User: My target is uracil-DNA glycosylase from Bacillaceae: MVNKLMKSRGKGEEMLHFINELQSHRTDAGVFNPWKDYSEHLDIDPDAPLIRTEHLTRYLQQRKTTAEYIFVAEALGYQGGRFSGIPMTSERIMTGTHRDVGYQHVFKGEPGQRTSHPESDYPGFKKSWRKGGFSEPTASIVWKTLLENNIDAYKVIFWNVFPFHPYHEEKGLLSNRPPRVEELRAGIEYLRSFIEYCPLGIKVVGIGKYAEEKLKEYGMKSISIRHPSYGGAPEFKKGCRKLFATRP

The starting minibinder is: SKTEEEFALLAEELAIFTGLYLIKMREARGESGEVRREEVRQYLGFLRRLAKRFPAFLRRARERAAAQ

Here is the predicted structure of the unmutated complex.
Amino acid sequence: MVNKLMKSRGKGEEMLHFINELQSHRTDAGVFNPWKDYSEHLDIDPDAPLIRTEHLTRYLQQRKTTAEYIFVAEALGYQGGRFSGIPMTSERIMTGTHRDVGYQHVFKGEPGQRTSHPESDYPGFKKSWRKGGFSEPTASIVWKTLLENNIDAYKVIFWNVFPFHPYHEEKGLLSNRPPRVEELRAGIEYLRSFIEYCPLGIKVVGIGKYAEEKLKEYGMKSISIRHPSYGGAPEFKKGCRKLFATRP
Amino acid sequence: SKTEEEFALLAEELAIFTGLYLIKMREARGESGEVRREEVRQYLGFLRRLAKRFPAFLRRARERAAAQ
């Protein structure tokens, strides 16, 4: 780590470049970029995109040399990375208000900051989100599974084949949809670029059918594990046990 | 140590955000408009808030060094 700033001046610039490109990505209607876009009704503060960028920056920089796995799912969801800025991670996990997962597994230092508006008047905003922010069932299962397997969370980076939040225009920002083909084409290059910044030999793990198919389609070798949603939690946990049991 | 590691990570975060600010400032020179200047001001304000966390770490590091 000490040599990172001195030997890897180009690597520090690579992380800077990656974050800048991601944050600068312009989206059409139906896609929310949590590191650039602001919703007056759903975000607590006009600085929310910068707060989410800080979350992602801390998360990635603390894993850049320690990561052994990238767990790749489909896209950000509104109950998770849309507000946290970190894939597969809800506000409650990163702020330390989650019952089962401490924020210190997300990053060292201070807890993350809630970016969702606790008094949001947005249609469909639930009372249960007022006090602690969002909790994403999938994220809860994934994080708990890592901890139950005694896996150092700093060995695992979560990402997606599409890095942004695709939503149904007609349903609004508190909805999720699969990325469109044209959206994915641009978005998957962020994953490709990110893998190149990671430690040599990092293992790509596709979470669910969509991720598995897109990783194959785009020529990225991967290990596949069942997505935990829709009754998939037991199979996801089994896949993780198998994956981590083969570690030296 | 844990404190030294956290200090280094905060310093790296500060360096990254300083770089982001400089990029946004250069981009604002090439483009005009109130929205672009607002973005640069937001970055600077955010960078200042981030930097304020740094003195507390420096103080704790000095206190530990003096105790040894």
């Amino acid at each position: 780590m000490v040599n990172k700033l001195m030997k890897s001046r180009g690597k520090g610039e690579e992380m800077l470049h990656f974050i800048n490109e991601l944050q600068s990505h312009r989206t059409d209607a139906g896609v929310f970029n949590p590191w650039k876009d602001y919703s007056e009704h759903l975000d607590i503060d006009p600085d929310a995109p910068l707060i989410r960028t800080e979350h992602l920056t801390r998360y990635l920089q603390q894993r850049k040399t320690t990561a052994e796995y990238i767990f790749v799912a489909e896209a950000l969801g509104y109950q998770g990375g849309r507000f946290s800025g970190i894939p597969m991670t809800s506000e409650r996990i990163m702020t330390g208000t989650h019952r089962d997962v401490g924020y210190q597994h997300v990053f060292k230092g201070e807890p993350g900051q809630r970016t969702s508006h606790p008094e949001s008047d947005y249609p469909g905003f639930k009372k249960s989100w007022r006090k602690g922010g969002f909790s994403e069932p999938t994220a809860s299962i994934v994080w708990k599974t890592l901890l139950e397997n005694n896996i150092d969370a700093y060995k695992v980076i979560f990402w997606n084949v599409f890095p942004f939040h695709p939503y149904h225009e007609e349903k609004g920002l508190l909805s999720n949809r699969p990325p469109r083909v044209e959206e994915l084409r641009a978005g998957i290059e962020y994953l490709r670029s990110f893998i190149e910044y990671c430690p040599l030999g990092i293992k790509v793990v596709g979470i669910g059918k969509y991720a598995e198919e897109k990783l194959k389609e785009y020529g990225m070798k991967s290990i596949s594990i069942r997505h935990p949603s829709y009754g998939g939690a037991p199979e996801f946990k089994k896949g993780c046990r198998k994956l981590f049991a083969t570690r030296p | 140590s844990k404190t030294e590691e956290e200090f280094a990570l905060l310093a790296e975060e500060l360096a990254i955000f300083t770089g982001l600010y400089l990029i946004k400032m250069r981009e604002a020179r090439g483009e005009s408009g109130e929205v672009r200047r607002e973005e640069v001001r937001q970055y600077l304000g955010f960078l200042r808030r981030l930097a304020k966390r740094f003195p507390a770490f420096l103080r704790r590091a000095r206190e530990r060094a003096a105790a040894q």

All structures and binding outcomes discussed here are computed rather than measured.

I'm thinking about F17→Y/L20→M for the binder. Worth it?

Expert: Probably not; binding is predicted to fall sharply. Binder F17 and L20, in helix 1, rest against target T53/E54/T57 and L16/I19/N20 respectively. The variant has no reliable modelled placement, and neither mutation can be blamed alone.

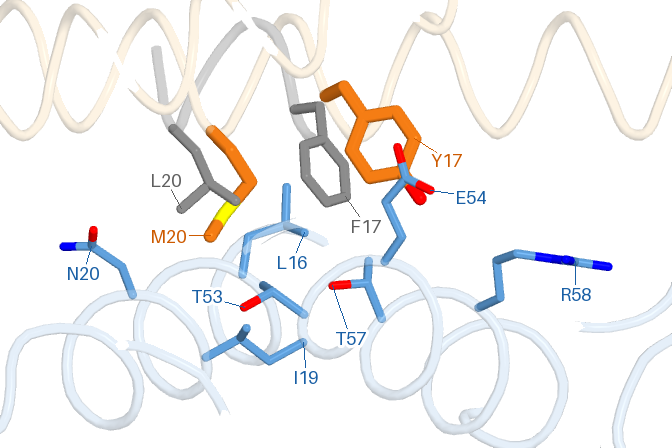
F17→Y/L20→M near target L16, N20 and E54, with old side chains gray, new ones orange and target residues blue. Dashes in these pictures mark polar contacts in a single prediction; the text goes by what most predictions agree on, which may be fewer bonds.

User: How would binding shift if the binder took on E12→F/F46→L?

Expert: It is predicted to stay about the same. Binder E12 only grazes target Q61, while F12 covers G12, M15 and Q61. In helix 2, the smaller L46 keeps target L50 and E54 but loses I51. Gains and losses may cancel.

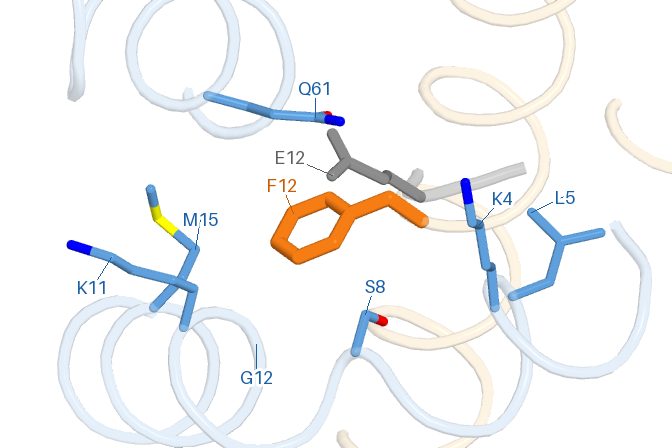
E12→F near target G12, M15 and Q61.

User: Going by predicted binding, is L9→F/F17→I/A66→R worth synthesizing?

Expert: No, it is predicted to bind worse. Binder position 9 gives up target Q61 and Q62 for G109, position 17 trades target T53 and T57 for L50, and position 66 stays uninvolved. Binder E5 also loses its salt bridge to target K108, which may contribute.

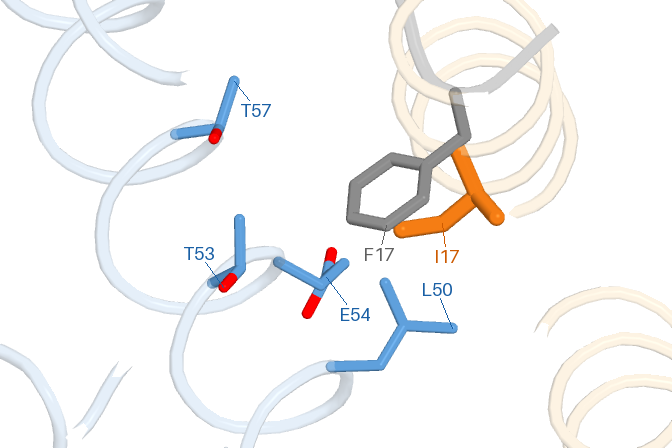
F17→I near target L50, T53, E54 and T57.

User: I'm considering E13→R/G19→Y. Worth it?

Expert: Probably not; a large loss is predicted. Binder R13 turns charge repulsion with target E54 into a salt bridge, but sits beside the positive target R58. Y19 packs against target L16, which glycine hardly reaches, and that bulk may be why the binder shifts.

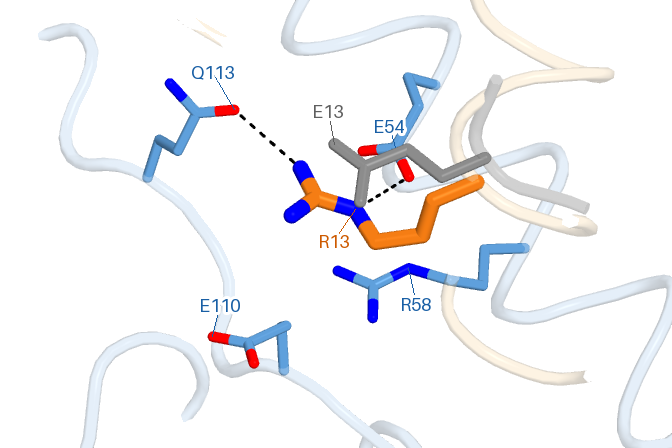
E13→R near target E54, R58 and Q113, with the old binder overlaid on the new pose.

User: How would binding respond to E12→K/F17→D/Y43→L?

Expert: It is expected to weaken greatly, with no dependable bound structure. Binder D17 would put a negative charge near target E54, and L43 cannot make tyrosine's hydrogen bond to target Q23. Both are plausible costs.

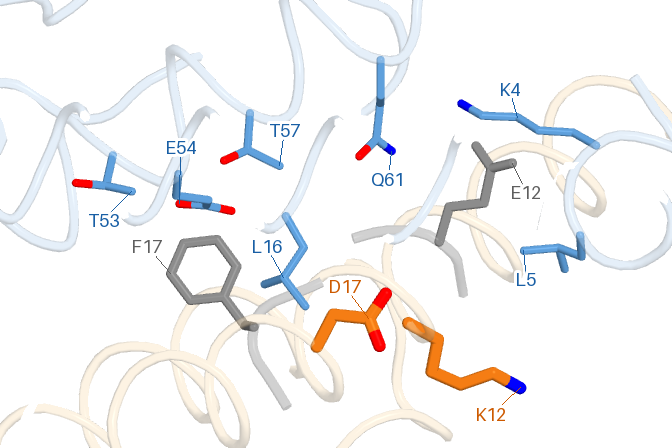
F17→D/E12→K overlaid on the earlier pose, near target E54, T57 and Q61.

User: Is F17→I/R49→M worth making if my goal is higher predicted affinity?

Expert: Yes, likely worth it: the predicted gain is large, and this becomes the working design. In helix 2, position 49 exchanges a salt bridge with target D47 for packing against L50, I51 and E54, a partly hydrophobic patch that should suit methionine. The smaller I17 retains only target E54. The binder repositions, and its E13 pairs with target R58, so the benefit may come from the overall fit.

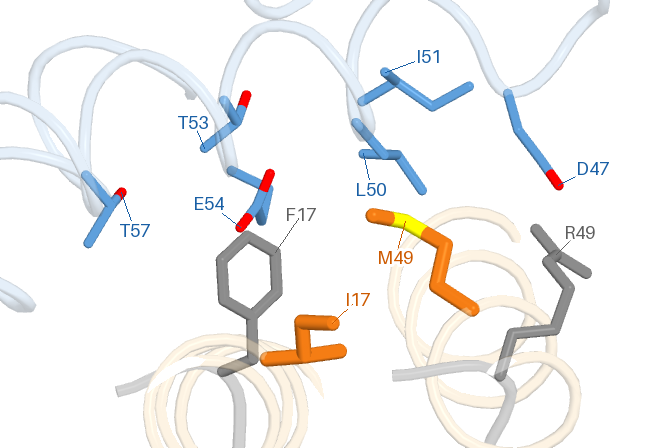
F17→I/R49→M near target D47, L50, I51 and E54.

User: I'm thinking about adding E12→Y/I23→W/E27→Q. Worth it?

Expert: Probably not; predicted binding drops steeply, with no convincing placement. Binder E12 has no steady contact, but I23 sits against target L16, H17 and N20, and E27 hydrogen-bonds to N20. Tryptophan may be too bulky there.

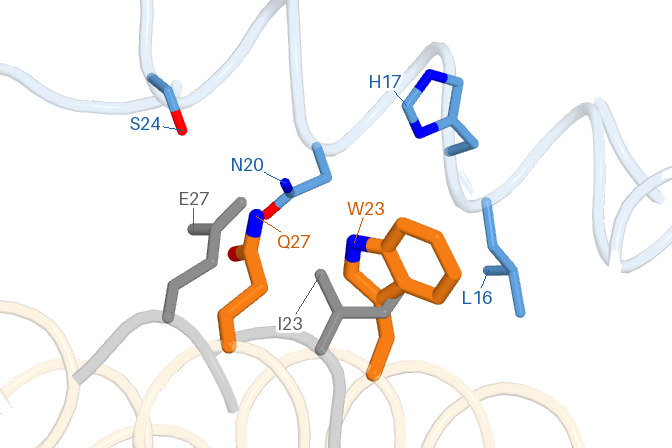
I23→W/E27→Q near target L16, H17 and N20.

User: What would L20→V/I23→E/R53→L do to binding?

Expert: It is predicted to weaken greatly, and the new contacts are uncertain. Binder L20 and I23 both cover target L16, so shortening one and charging the other may spoil hydrophobic packing. Leucine also cannot replace R53's hydrogen bond to target Q113.

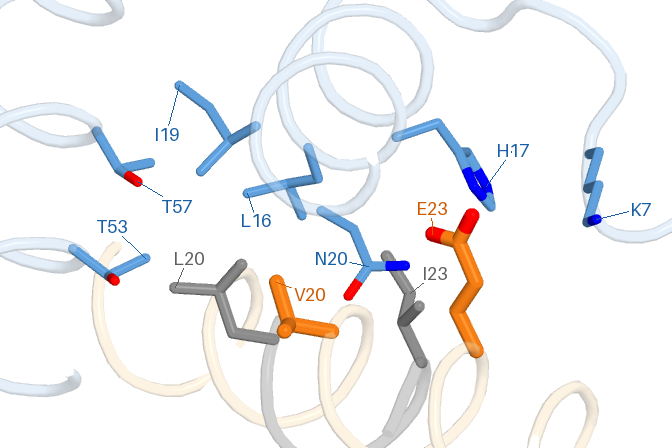
I23→E/L20→V overlaid on the earlier pose, near target L16, H17 and N20.

User: Is I23→M/Q42→A worth synthesizing?

Expert: No, it is expected to bind far worse, and no trustworthy complex emerges. Alanine removes binder Q42's hydrogen bond to target Q23, while flexible methionine may fit target L16 less snugly than branched isoleucine.

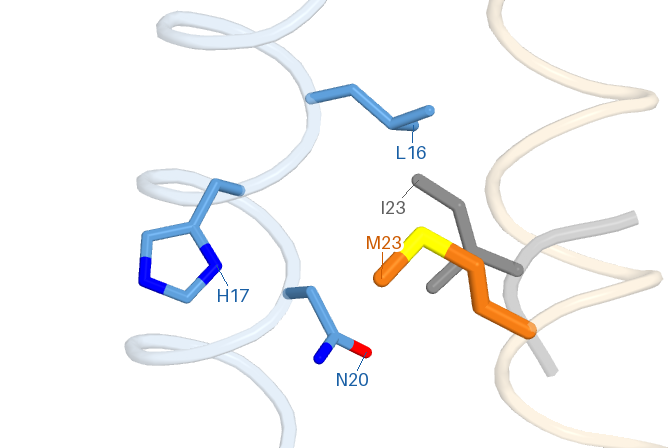
I23→M near target L16, H17 and N20.

User: What about Q42→R/K52→E/R53→T? Worth it?

Expert: Probably not; binding is predicted to fall sharply. Binder Q42 and R53 hydrogen-bond to target Q23 and Q113 respectively, while K52 has no steady partner. Those bonds may break, though the variant cannot be placed reliably.

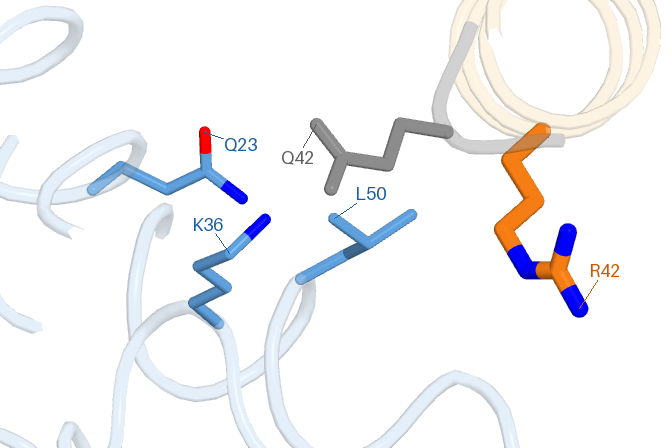
Q42→R overlaid on the earlier pose, near target Q23, K36 and L50.

User: How would binding shift with E13→Q/I23→A/R26→A?

Expert: Modelled binding weakens greatly, and the bound arrangement is unclear. Neutral glutamine cannot keep binder E13's salt bridge to target R58, and alanine removes most of I23's packing surface. Binder R26 has no stable contact to lose.

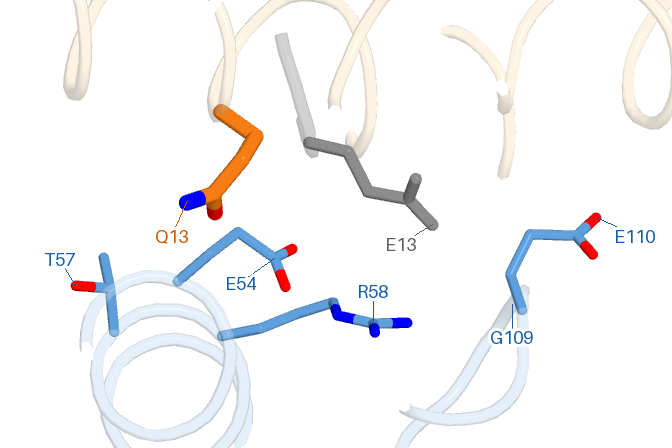
E13→Q near target E54, R58 and E110.

User: Is L9→V/I23→A worth making?

Expert: No, it is predicted to bind far worse, with no settled placement. Binder L9 leans on target loop residues K108 and G109, and I23 on the helix carrying target L16. Trimming both may loosen helix 1 at two distant points.

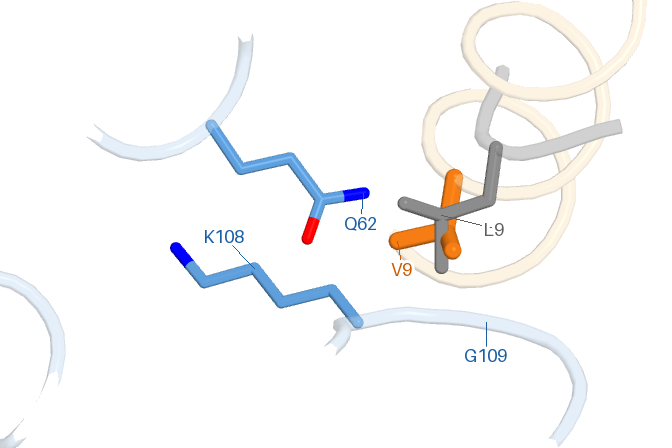
L9→V near target Q62, K108 and G109.

User: I'm weighing E13→W/R26→N/F46→W. Worth it?

Expert: Probably not; a large drop is expected. Binder W13 contacts target E54 but loses glutamate's bonds to R58 and the E110 backbone. W46 adds target Q23 and T53 to its L50 contact, and position 26 stays uninvolved. The added packing apparently fails to compensate.

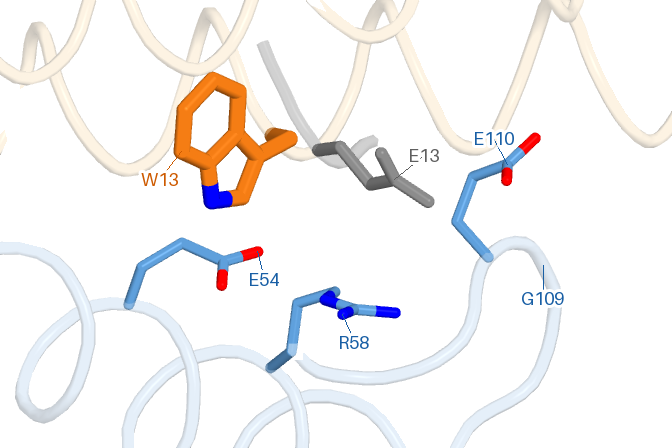
E13→W near target E54, R58 and E110.

User: How would binding change with Y21→F/E39→I/M49→R?

Expert: It is predicted to strengthen, and this becomes the working design. Compared with methionine, the restored R49 loses target L50, keeps I51, and adds a salt bridge to E54 and a hydrogen bond to Q113. The binder shifts, pairing its E12 with target K64 but breaking E13's bridge to target R58. Binder positions 21 and 39 make no steady contact before or after, though they could help indirectly.

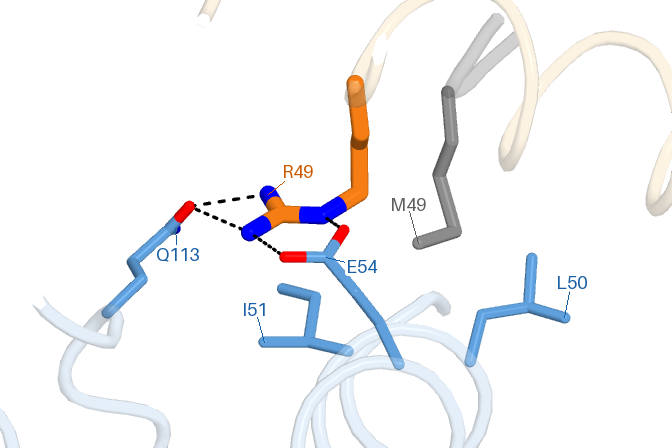
M49→R near target I51, E54 and Q113.

User: Is E12→L/I16→R/K24→R worth synthesizing?

Expert: No, its computed binding is far weaker, with no credible bound structure. Leucine forfeits binder E12's polar bonds to target Q61 and K64. R16 would bring charge where isoleucine meets target M15, T57 and Q61, and R24 may disturb lysine's hydrogen bonds to target N20 and Q23.

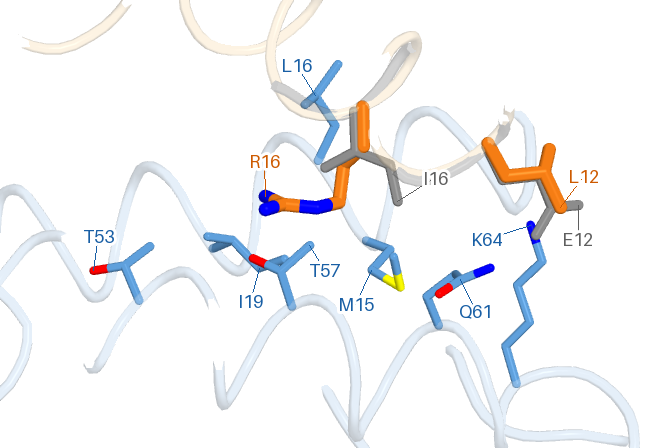
I16→R/E12→L overlaid on the earlier pose, near target M15, Q61 and K64.

User: I'm thinking about L20→R/R49→D/R53→Q. Worth it?

Expert: Probably not; predicted binding falls steeply, and the placement is uncertain. Both binder arginines that pair with target E54 are removed, and D49 could repel it. R20 would also push charge against hydrophobic target L16 and I19.

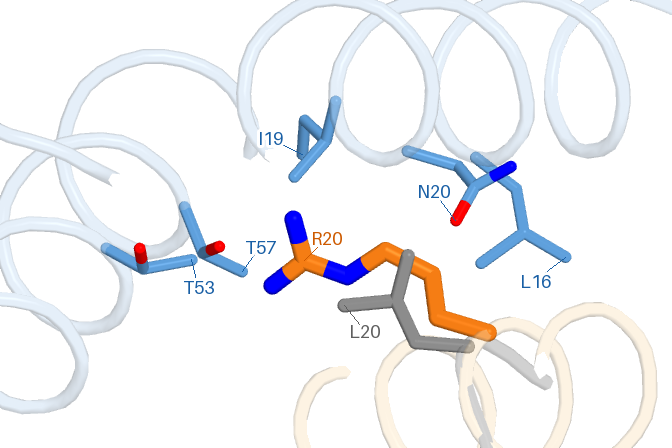
L20→R overlaid on the earlier pose, near target L16, I19 and N20.

User: How would L9→M/E13→R/R53→Q affect binding?

Expert: It is expected to weaken greatly. Binder R13 gains a salt bridge to target E54 as position 53 loses one, and it sits near the like-charged target R58. M9 keeps target K108 but loses Q62. The new bridge seems not to cover these costs.

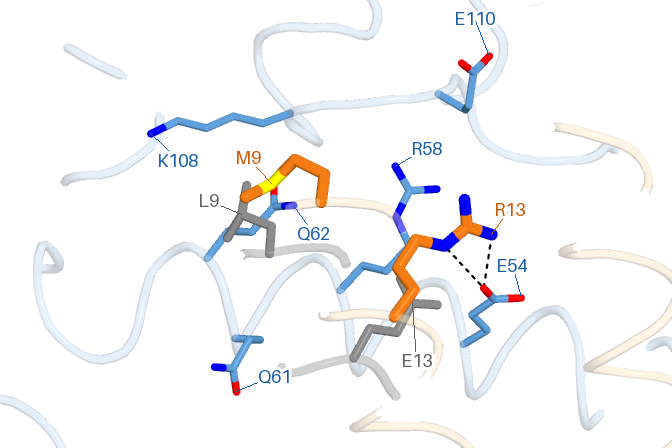
E13→R/L9→M near target E54, R58, Q62 and K108.

User: Judging by predicted affinity, is E12→F/Q42→I/R60→Y worth making?

Expert: No, it is predicted to bind far worse, with no reliable pose. Binder E12 and R60 give up salt bridges to target K64 and E110, and I42 may alter packing against target L50. F12 appears tolerable in an earlier design, but it displaces no salt bridge there.

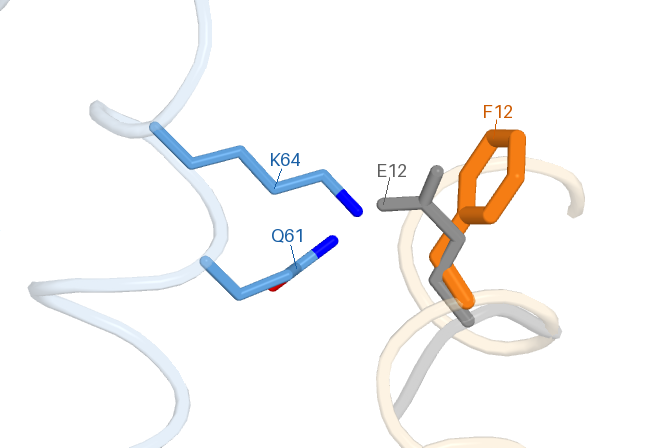
E12→F overlaid on the earlier pose, near target Q61 and K64.

User: Which design is best overall, and what does this target want?

Expert: The best is the working design, which differs from the start by F17→I/Y21→F/E39→I and is predicted to bind far better: SKTEEEFALLAEELAIITGLFLIKMREARGESGEVRREIVRQYLGFLRRLAKRFPAFLRRARERAAAQ

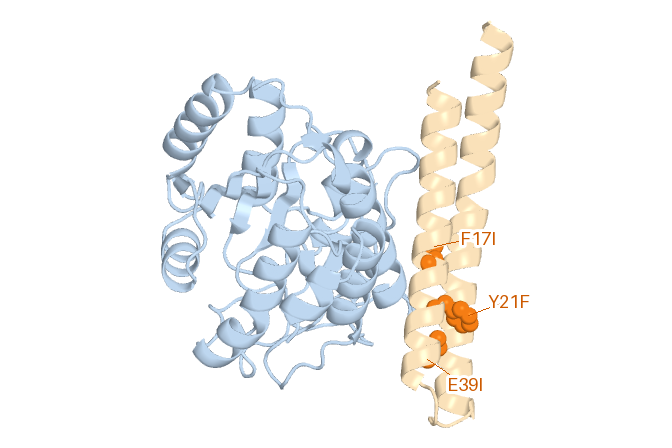
The whole final complex, target pale blue and binder pale orange, with F17→I/Y21→F/E39→I as orange spheres.

The predictions favor medium-sized hydrophobic side chains along binder helix 1: L9 against target Q62 and K108, I16 against M15 and T57, and L20 and I23 around L16. Polar binder residues flank them, with E12 reaching target Q61 and K64, and K24 and E27 reaching N20. On helix 2, the predictions favor Q42 and F46 against target L50, and arginines facing acidic residues: R49 and R53 at target E54, and R60 at E110.

They disfavor designs that put charge at binder positions 16, 20 or 23, resize I23, or replace E13 beside target R58. Every design combines mutations, so these preferences are inferences, and context matters: F17→I appears in both a predicted loss and a large predicted gain.